# A nanobody at an aromatic surface of Axin interactor, dorsalization-associated protein

A lone tryptophan, in a strand it shares with two phenylalanines, marks the site considered here. The target is Axin interactor, dorsalization-associated protein, from Boreoeutheria, and the sequence shown may be just one domain of it. The binder is a 126-residue nanobody whose recognition loops are CDR1, CDR2 and CDR3.

Target sequence: MTLLTIRIEKIGLKDAGQCIDPYITVSVKDLNGIDLTPVQDTPVASRKEDTYVHFNVDIEIQKHVEKLTKGAAIFFEFKHYKPKKRFTSTKWFAFMEMDEIKPGANCNRTVQETH

Starting nanobody: QVQLVESGGGLVQAGGSLRLSCAVSGRTFSVRVVGWFRQAPGKEREFVATIGWGIYYPLYADSVKGRFTISRDTAKNMVFLQMNSLKIEDTALYYCAVTLDSGFFNPEDEEFYDYWGQGTQVTVSS

Predicted complex (target, then binder):
Amino acid sequence: MTLLTIRIEKIGLKDAGQCIDPYITVSVKDLNGIDLTPVQDTPVASRKEDTYVHFNVDIEIQKHVEKLTKGAAIFFEFKHYKPKKRFTSTKWFAFMEMDEIKPGANCNRTVQETH
Amino acid sequence: QVQLVESGGGLVQAGGSLRLSCAVSGRTFSVRVVGWFRQAPGKEREFVATIGWGIYYPLYADSVKGRFTISRDTAKNMVFLQMNSLKIEDTALYYCAVTLDSGFFNPEDEEFYDYWGQGTQVTVSS
């Protein structure tokens, strides 16, 4: 039985230093977008640069990979506070389909730079 | 490898509705995300909506949220954009686009989309 741990080091994006209270929501969803595991938020990032937000956190998926339904995927949503709208909104996302992950492998993902 | 053809554009009065379609052909099993973009005359192309191909996960631009609905039918290799409560500022050439890559990307950034359709014109009159 395999538990997947994902390391989120940093996210590169244009105007990263302007993001307010940035964090990442990690979820595992089935084909209908229904959560298969508890949704997990990173802490608000403590370090920002002009083009990077640094997280340096590990997220352990709360279900064995072998028990996920067919077609499940891991979603990553970069969120930040929009003061004029007074709510938190998604700026970026990614997903990774579970059938792309080799059994028994540790999976580490570095977030790609933006422009 | 993947071809996209939009249809369903036309002239519609403000407050009206229109449904756009995008036919996806070729190596469709490789498609990860489908999005809609639009470009008004003299403006840069802008993000409208995106949805996961295999997973129902829609995202919308703030300007269309609540008025537009993206959907797809993977059995028919079709993507749809239902546009309600249309405004004059929705006038644009509408493109569908796909990405084959499931890595991190900004859904609002057209650079992350690999294949594009030719566009279909939507004109909203007062």

All structures and binding effects described here come from computation, not measurement. Residues are numbered sequentially along each chain, rather than by an antibody convention, and every mutation is in the nanobody.

## The tips of CDR2 and CDR3

The first variant changes Ile55 to Met in CDR2. The starting design cannot be placed reliably on the target, so Ile55 has no assignable partners. Engineered into that design, the mutation leaves predicted binding about the same. The placement remains uncertain, allowing no structural explanation, and Ile55 stays.

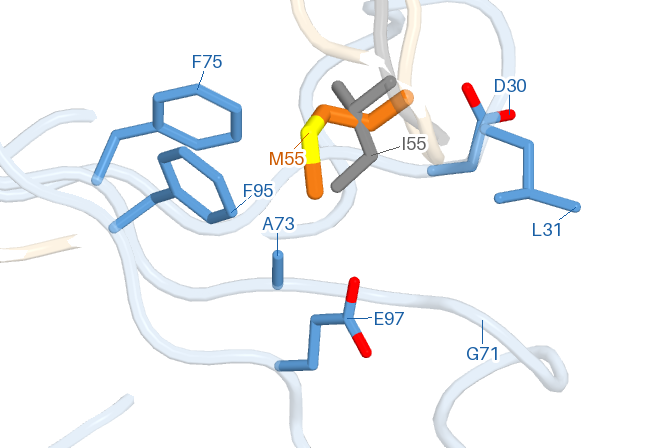
Ile55 to Met, with the old side chain in gray, the new one in orange and target residues, including Leu31, Ala73 and Phe75, in blue. In every panel, a dashed line is a polar contact in that particular model; the text goes by what most predictions agree on, which may be fewer bonds.

In CDR3, Phe104 to Trp enlarges an aromatic residue whose partners are likewise undefined. Set against the starting design, this variant is predicted to be a far stronger binder, and it becomes the best design so far. Trp104 settles among the target's Ile11, Leu13, Phe76, Phe78, Trp92, Phe93 and Ala94. The larger indole probably fills this hydrophobic pocket more completely than a phenyl ring can, anchoring the nanobody in a definite orientation.

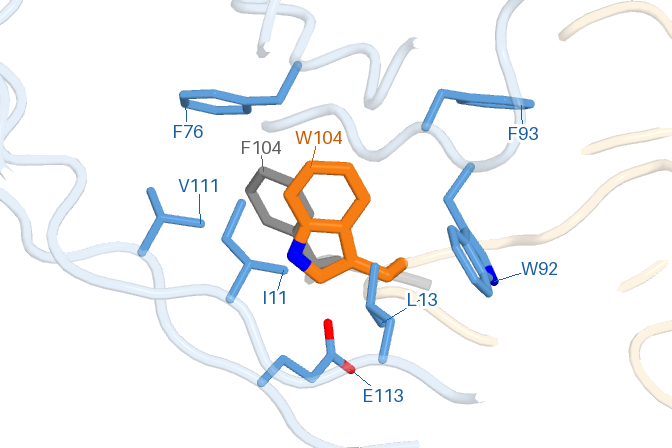
Phe104 to Trp, with target residues including Ile11, Leu13, Phe76, Trp92 and Phe93.

Gly54 to Ser and Ile55 to Phe come together in CDR2, where the glycine grazes target Leu31 and the isoleucine rests on target Leu31 and Phe75. Swapped into the best design so far, the pair does not appreciably alter computed binding, and neither is kept. Ser54 only brushes target Leu31 and Glu97, while Phe55 meets target Phe75 and Phe95. Nanobody Asp62 loses its salt bridge to target Lys85. One hydrophobic contact seems to replace another for little net change.

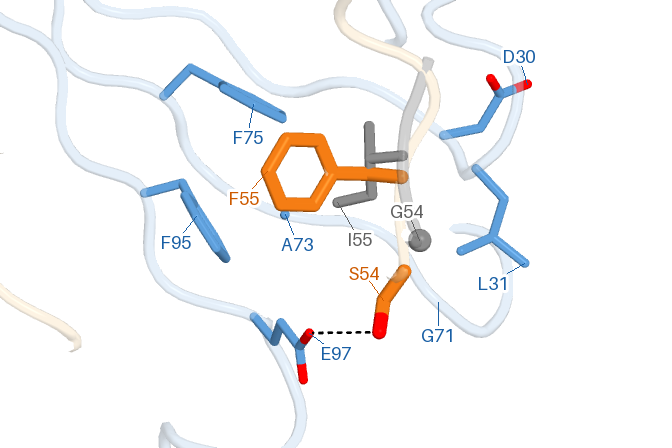
Gly54 to Ser and Ile55 to Phe, near target Leu31, Phe75, Phe95 and Glu97.

## CDR3 along the target's Phe93 strand

Pro107 to Tyr replaces a compact ring that lies against target Phe93. The modelled complex is less tight than that of the best design so far, so proline remains. Tyr107 still touches Phe93 and adds a hydrogen bond to the backbone of target Thr90, but nanobody Val33 and Asp62 lose contact with target Phe93 and Phe87, respectively. Added bulk, or the loss of proline's rigidity, may shift the binder at a cost that the new bond cannot repay.

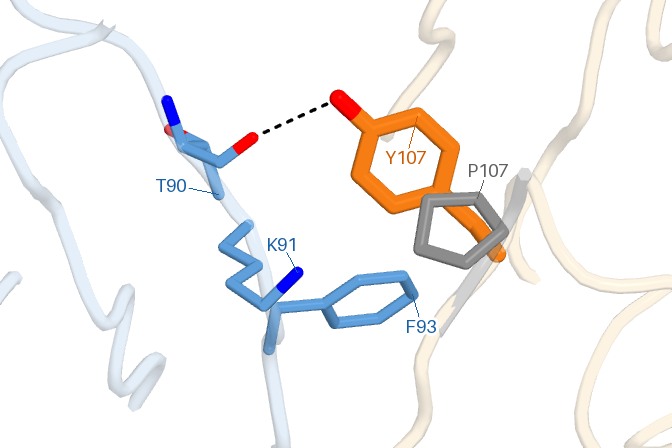
Pro107 to Tyr, beside target Thr90, Lys91 and Phe93.

Phe105 to Met alters a residue that both leans on target Phe93 and forms a backbone-to-backbone hydrogen bond with it. Engineered into the best design so far, the mutation is expected to preserve binding, and it is not carried forward. Methionine keeps both interactions, which suggests that this position does not require an aromatic ring.

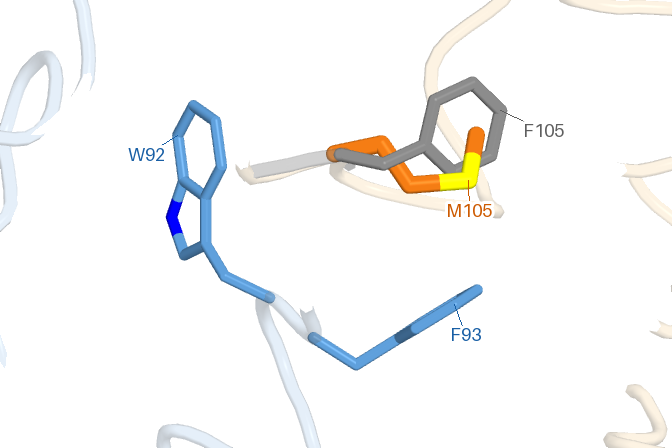
Phe105 to Met, beside target Trp92 and Phe93.

Gly103 to Ala adds a methyl group where the loop only skims target Phe93 and Ala94. Set against the best design so far, the variant is a weaker predicted binder, and glycine stays. Alanine makes the same faint contacts, and neighbouring Ser102 gains packing and a backbone hydrogen bond with target Phe95. However, nanobody Val33, Ile55 and Asp62 lose their respective interactions with target Phe93, Leu31 and Lys85. Glycine may permit a loop shape beside the Trp104 anchor that suits the rest of the interface.

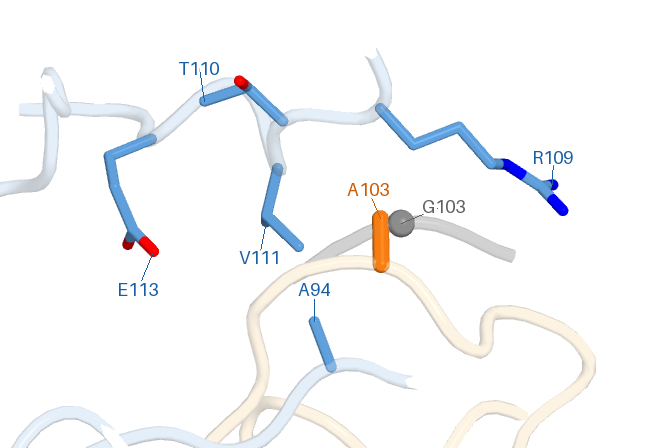
Gly103 to Ala, with target residues including Ala94, Arg109 and Val111.

## The aromatic face around target Phe75 and Trp92

Gly52 to Pro changes a CDR2 residue that has no lasting contact with the target. Swapped into the best design so far, it boosts predicted binding and is carried forward. Pro52 sits against target Phe75 and Phe95, and nanobody Val33 now reaches Phe95 too, although nanobody Tyr57 and Asp62 part from target Phe93 and Phe87, respectively. Proline probably helps by offering a nonpolar ring to the aromatic surface, and it may also stiffen the loop.

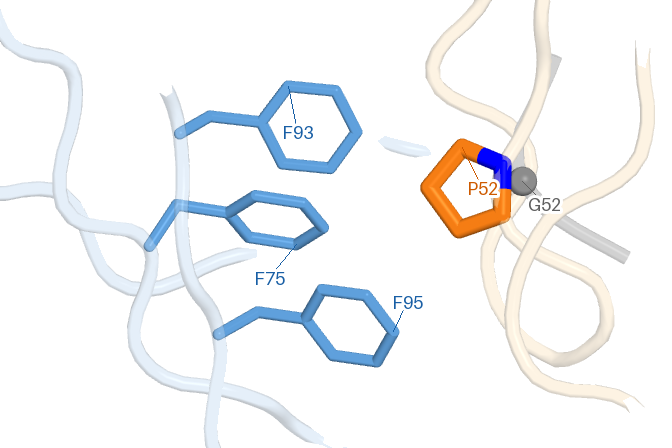
Gly52 to Pro, with target Phe75, Phe93 and Phe95.

The next variant combines Leu59 to Ile in CDR2 with Asn106 to Asp in CDR3. The leucine touches target Phe93, and the asparagine target Trp92. As a variant of the best design so far, this is predicted to be an equally effective binder, and it is set aside. Ile59 keeps its contact, while Asp106 leaves Trp92 for a salt bridge with target Lys91. Nanobody Trp104 and Phe105 gain packing as Val33 and Tyr57 lose some. These exchanges may cancel, and a surface salt bridge often yields little because both charges must shed water.

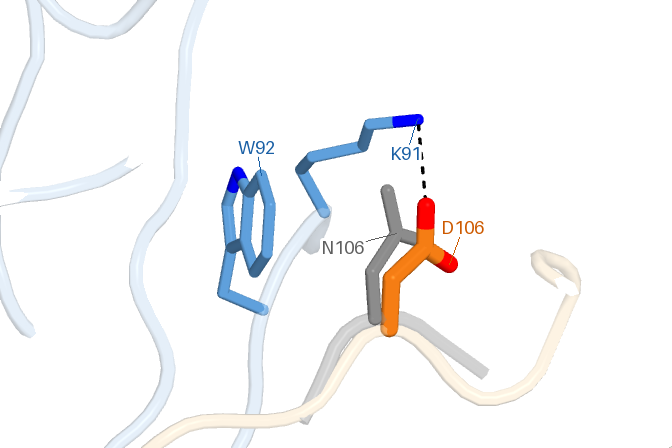
Asn106 to Asp, beside target Lys91 and Trp92.

Phe105 to Leu and Phe112 to Tyr are paired in CDR3. Phe105 holds target Phe93 through packing and its backbone bond, and Phe112 lies against target Trp92 and His115. The resulting complex is computed to be tighter than that of the best design so far, and both mutations are kept. Leu105 preserves the interactions of the phenylalanine. Tyr112 retains the old ring's partners, reaches target Thr114 and hydrogen-bonds to target Trp92. Its hydroxyl is a plausible source of the gain, but neither mutation is tested alone.

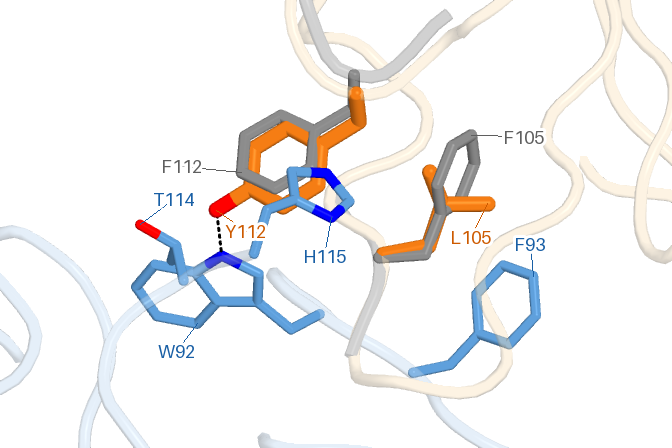
Phe105 to Leu and Phe112 to Tyr, with target Trp92, Phe93, Thr114 and His115.

## Polar groups around the hydrophobic core

Tyr57 to Phe removes the hydroxyl from a CDR2 residue that lies across target Lys29, Phe75 and Glu77 and hydrogen-bonds to that glutamate. Engineered into the best design so far, the mutation preserves modelled binding, and tyrosine is retained. Phe57 keeps the packing and adds target Phe93, but the bond to Glu77 disappears, as does a backbone bond between nanobody Tyr56 and target Gly33. The extra packing may offset these polar losses.

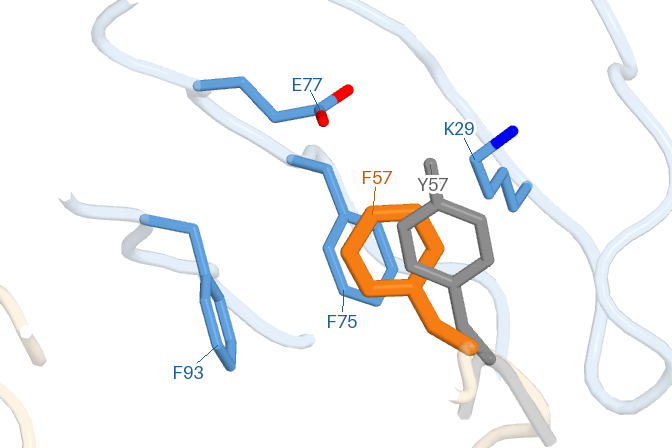
Tyr57 to Phe, with target Lys29, Phe75, Glu77 and Phe93.

Asp101 to Lys reverses the charge of a CDR3 residue with no persistent target partner. Set against the best design so far, the variant is predicted to be an equivalent binder and is not adopted. Lysine finds no steady partner either. Elsewhere, nanobody Asp62 gains a salt bridge to target Lys82, and nanobody Tyr112 loses its packing against target Trp92. Position 101 appears too peripheral for its charge to matter much.

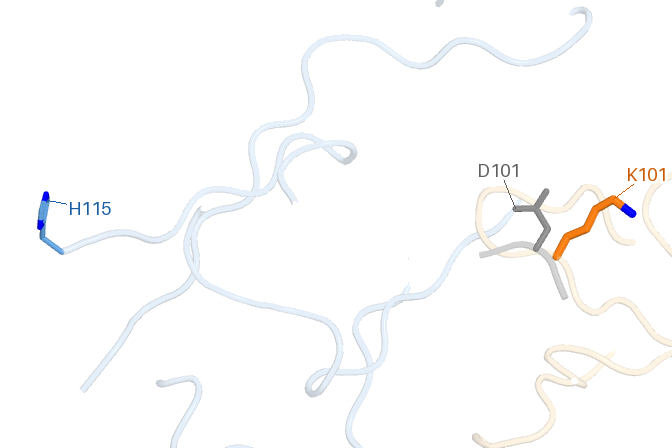
Asp101 to Lys, shown with target His115.

Asn106 to Trp puts a large ring in place of the small amide resting on target Trp92. Swapped into the best design so far, the change severely impairs predicted binding and is discarded. Trp106 touches target Trp92, Gln112 and Glu113, and nanobody Thr50 and Asp62 also gain packing. Yet the Trp104 anchor loses target Leu13, nanobody Arg32 loses its hydrogen bond to the backbone of target Phe95, and nanobody Val33 leaves target Phe93. The bulky ring probably makes its own contacts by displacing more valuable ones.

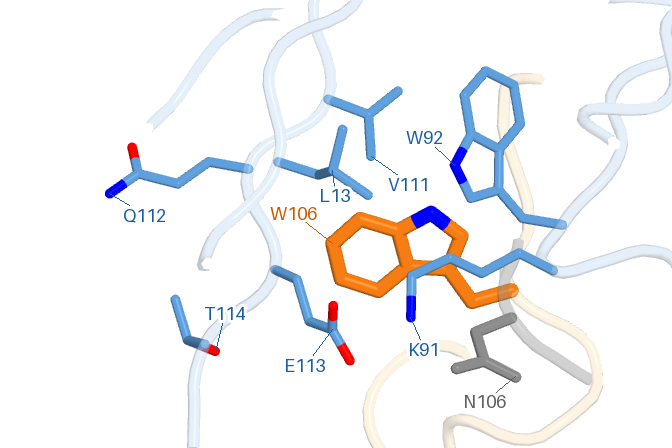
Asn106 to Trp, with target residues including Leu13, Trp92, Gln112 and Glu113.

## CDR1 and the flanks of the interface

Val33 to Phe in CDR1 accompanies Tyr57 to Trp in CDR2. The valine touches target Phe93 and Phe95, while the tyrosine covers target Lys29 and Phe75 and bonds to target Glu77. As a variant of the best design so far, the pair gives a weaker predicted binder and is dropped. Phe33 keeps only Phe95, and Trp57 adds Phe93 but lacks the Glu77 hydrogen bond. Nanobody Tyr56 loses its backbone bond to target Gly33, and nanobody Leu105 its packing against target Phe93. Crowding is a likely cause, though it cannot be assigned to either mutation.

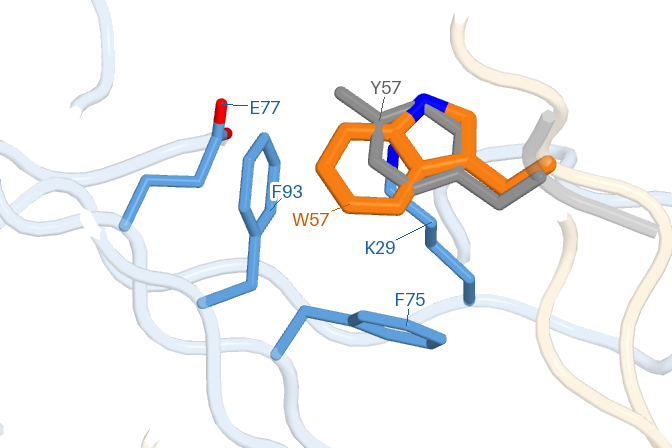
Tyr57 to Trp, with target Lys29, Phe75, Glu77 and Phe93.

Asp101 to Glu lengthens the unpartnered CDR3 side chain while keeping its charge. The modelled complex is about as tight as that of the best design so far, and aspartate stays. Glutamate, like lysine, makes no lasting target contact, again suggesting a position outside the working interface.

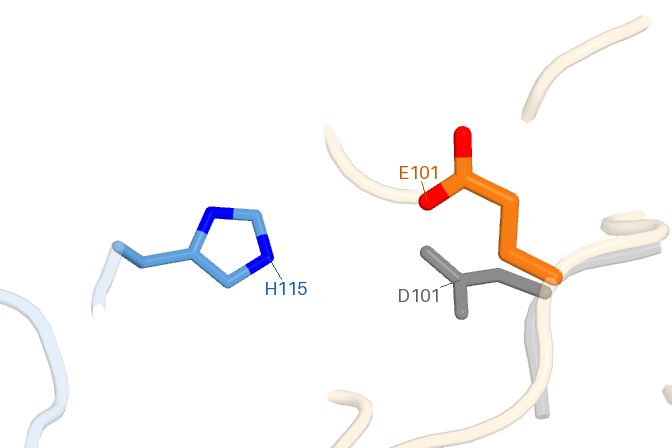
Asp101 to Glu, shown with target His115.

Leu105 to Met is combined with Tyr112 to Pro. The leucine lies along target Phe93, and the tyrosine engages target Trp92, Thr114 and His115. Engineered into the best design so far, these mutations loosen predicted binding, and neither is kept. Met105 maintains the packing and backbone bond, but Pro112 has no stable target contact, and nanobody Val33 slips from target Phe93. Since methionine is tolerated at 105 in an earlier design, losing the tyrosine is the likelier cause, although this variant does not isolate it.

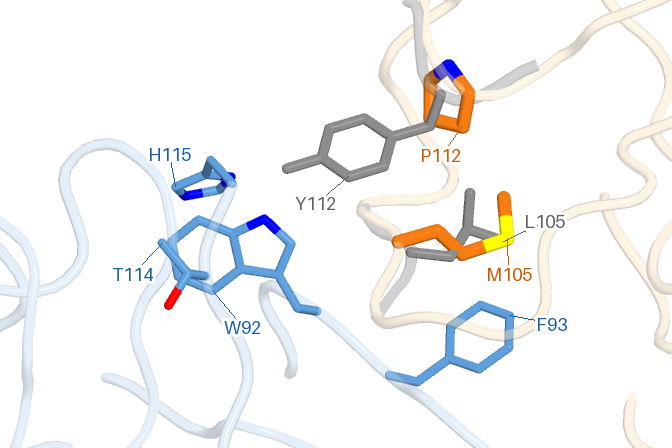
Leu105 to Met and Tyr112 to Pro, with target Trp92, Phe93, Thr114 and His115.

## The whole interface

The best design overall carries Gly52 to Pro, Phe104 to Trp, Phe105 to Leu and Phe112 to Tyr. It is predicted to bind far better than the starting nanobody, through a confidently modelled interface.

Final nanobody: QVQLVESGGGLVQAGGSLRLSCAVSGRTFSVRVVGWFRQAPGKEREFVATIPWGIYYPLYADSVKGRFTISRDTAKNMVFLQMNSLKIEDTALYYCAVTLDSGWLNPEDEEYYDYWGQGTQVTVSS

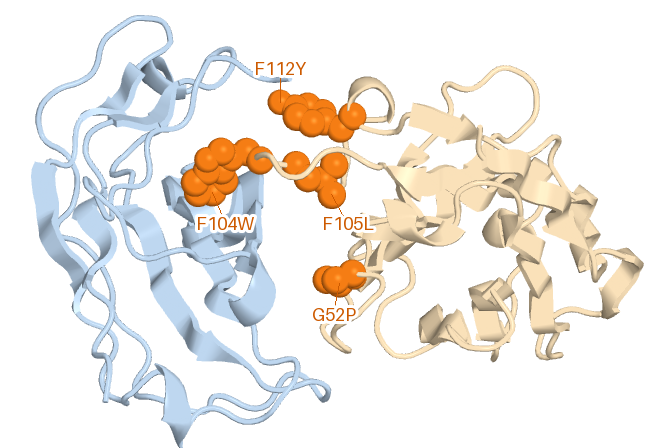
The final complex, with the target in pale blue, the nanobody in pale orange and the side chains that differ from the start as orange spheres.

The predictions favor, above all, tryptophan at nanobody position 104, seated in the pocket around target Ile11, Leu13, Phe76 and Trp92. Beside it they favor glycine at 103, a hydrophobic residue at 105 whose backbone pairs with target Phe93, a small polar residue at 106 and proline at 107. Tyrosine at 112, favored together with Leu105, supplies a ring and a hydrogen bond to target Trp92.

Across target Phe75, Phe93 and Phe95, the preferred arrangement uses the nanobody's compact Pro52 and Val33, a hydrophobic residue at 55, and tyrosine or phenylalanine at 57. Nanobody Arg32 adds a salt bridge to target Glu100, and Tyr56 adds backbone bonds to target Leu31 and Gly33, though neither is varied. Position 101 accepts either charge. The predictions disfavor alanine at 103, large aromatics at 106 or 107, joint enlargement of 33 and 57, and probably proline at 112. On this surface, a new contact seems worth little if it unsettles the hydrophobic packing already in place.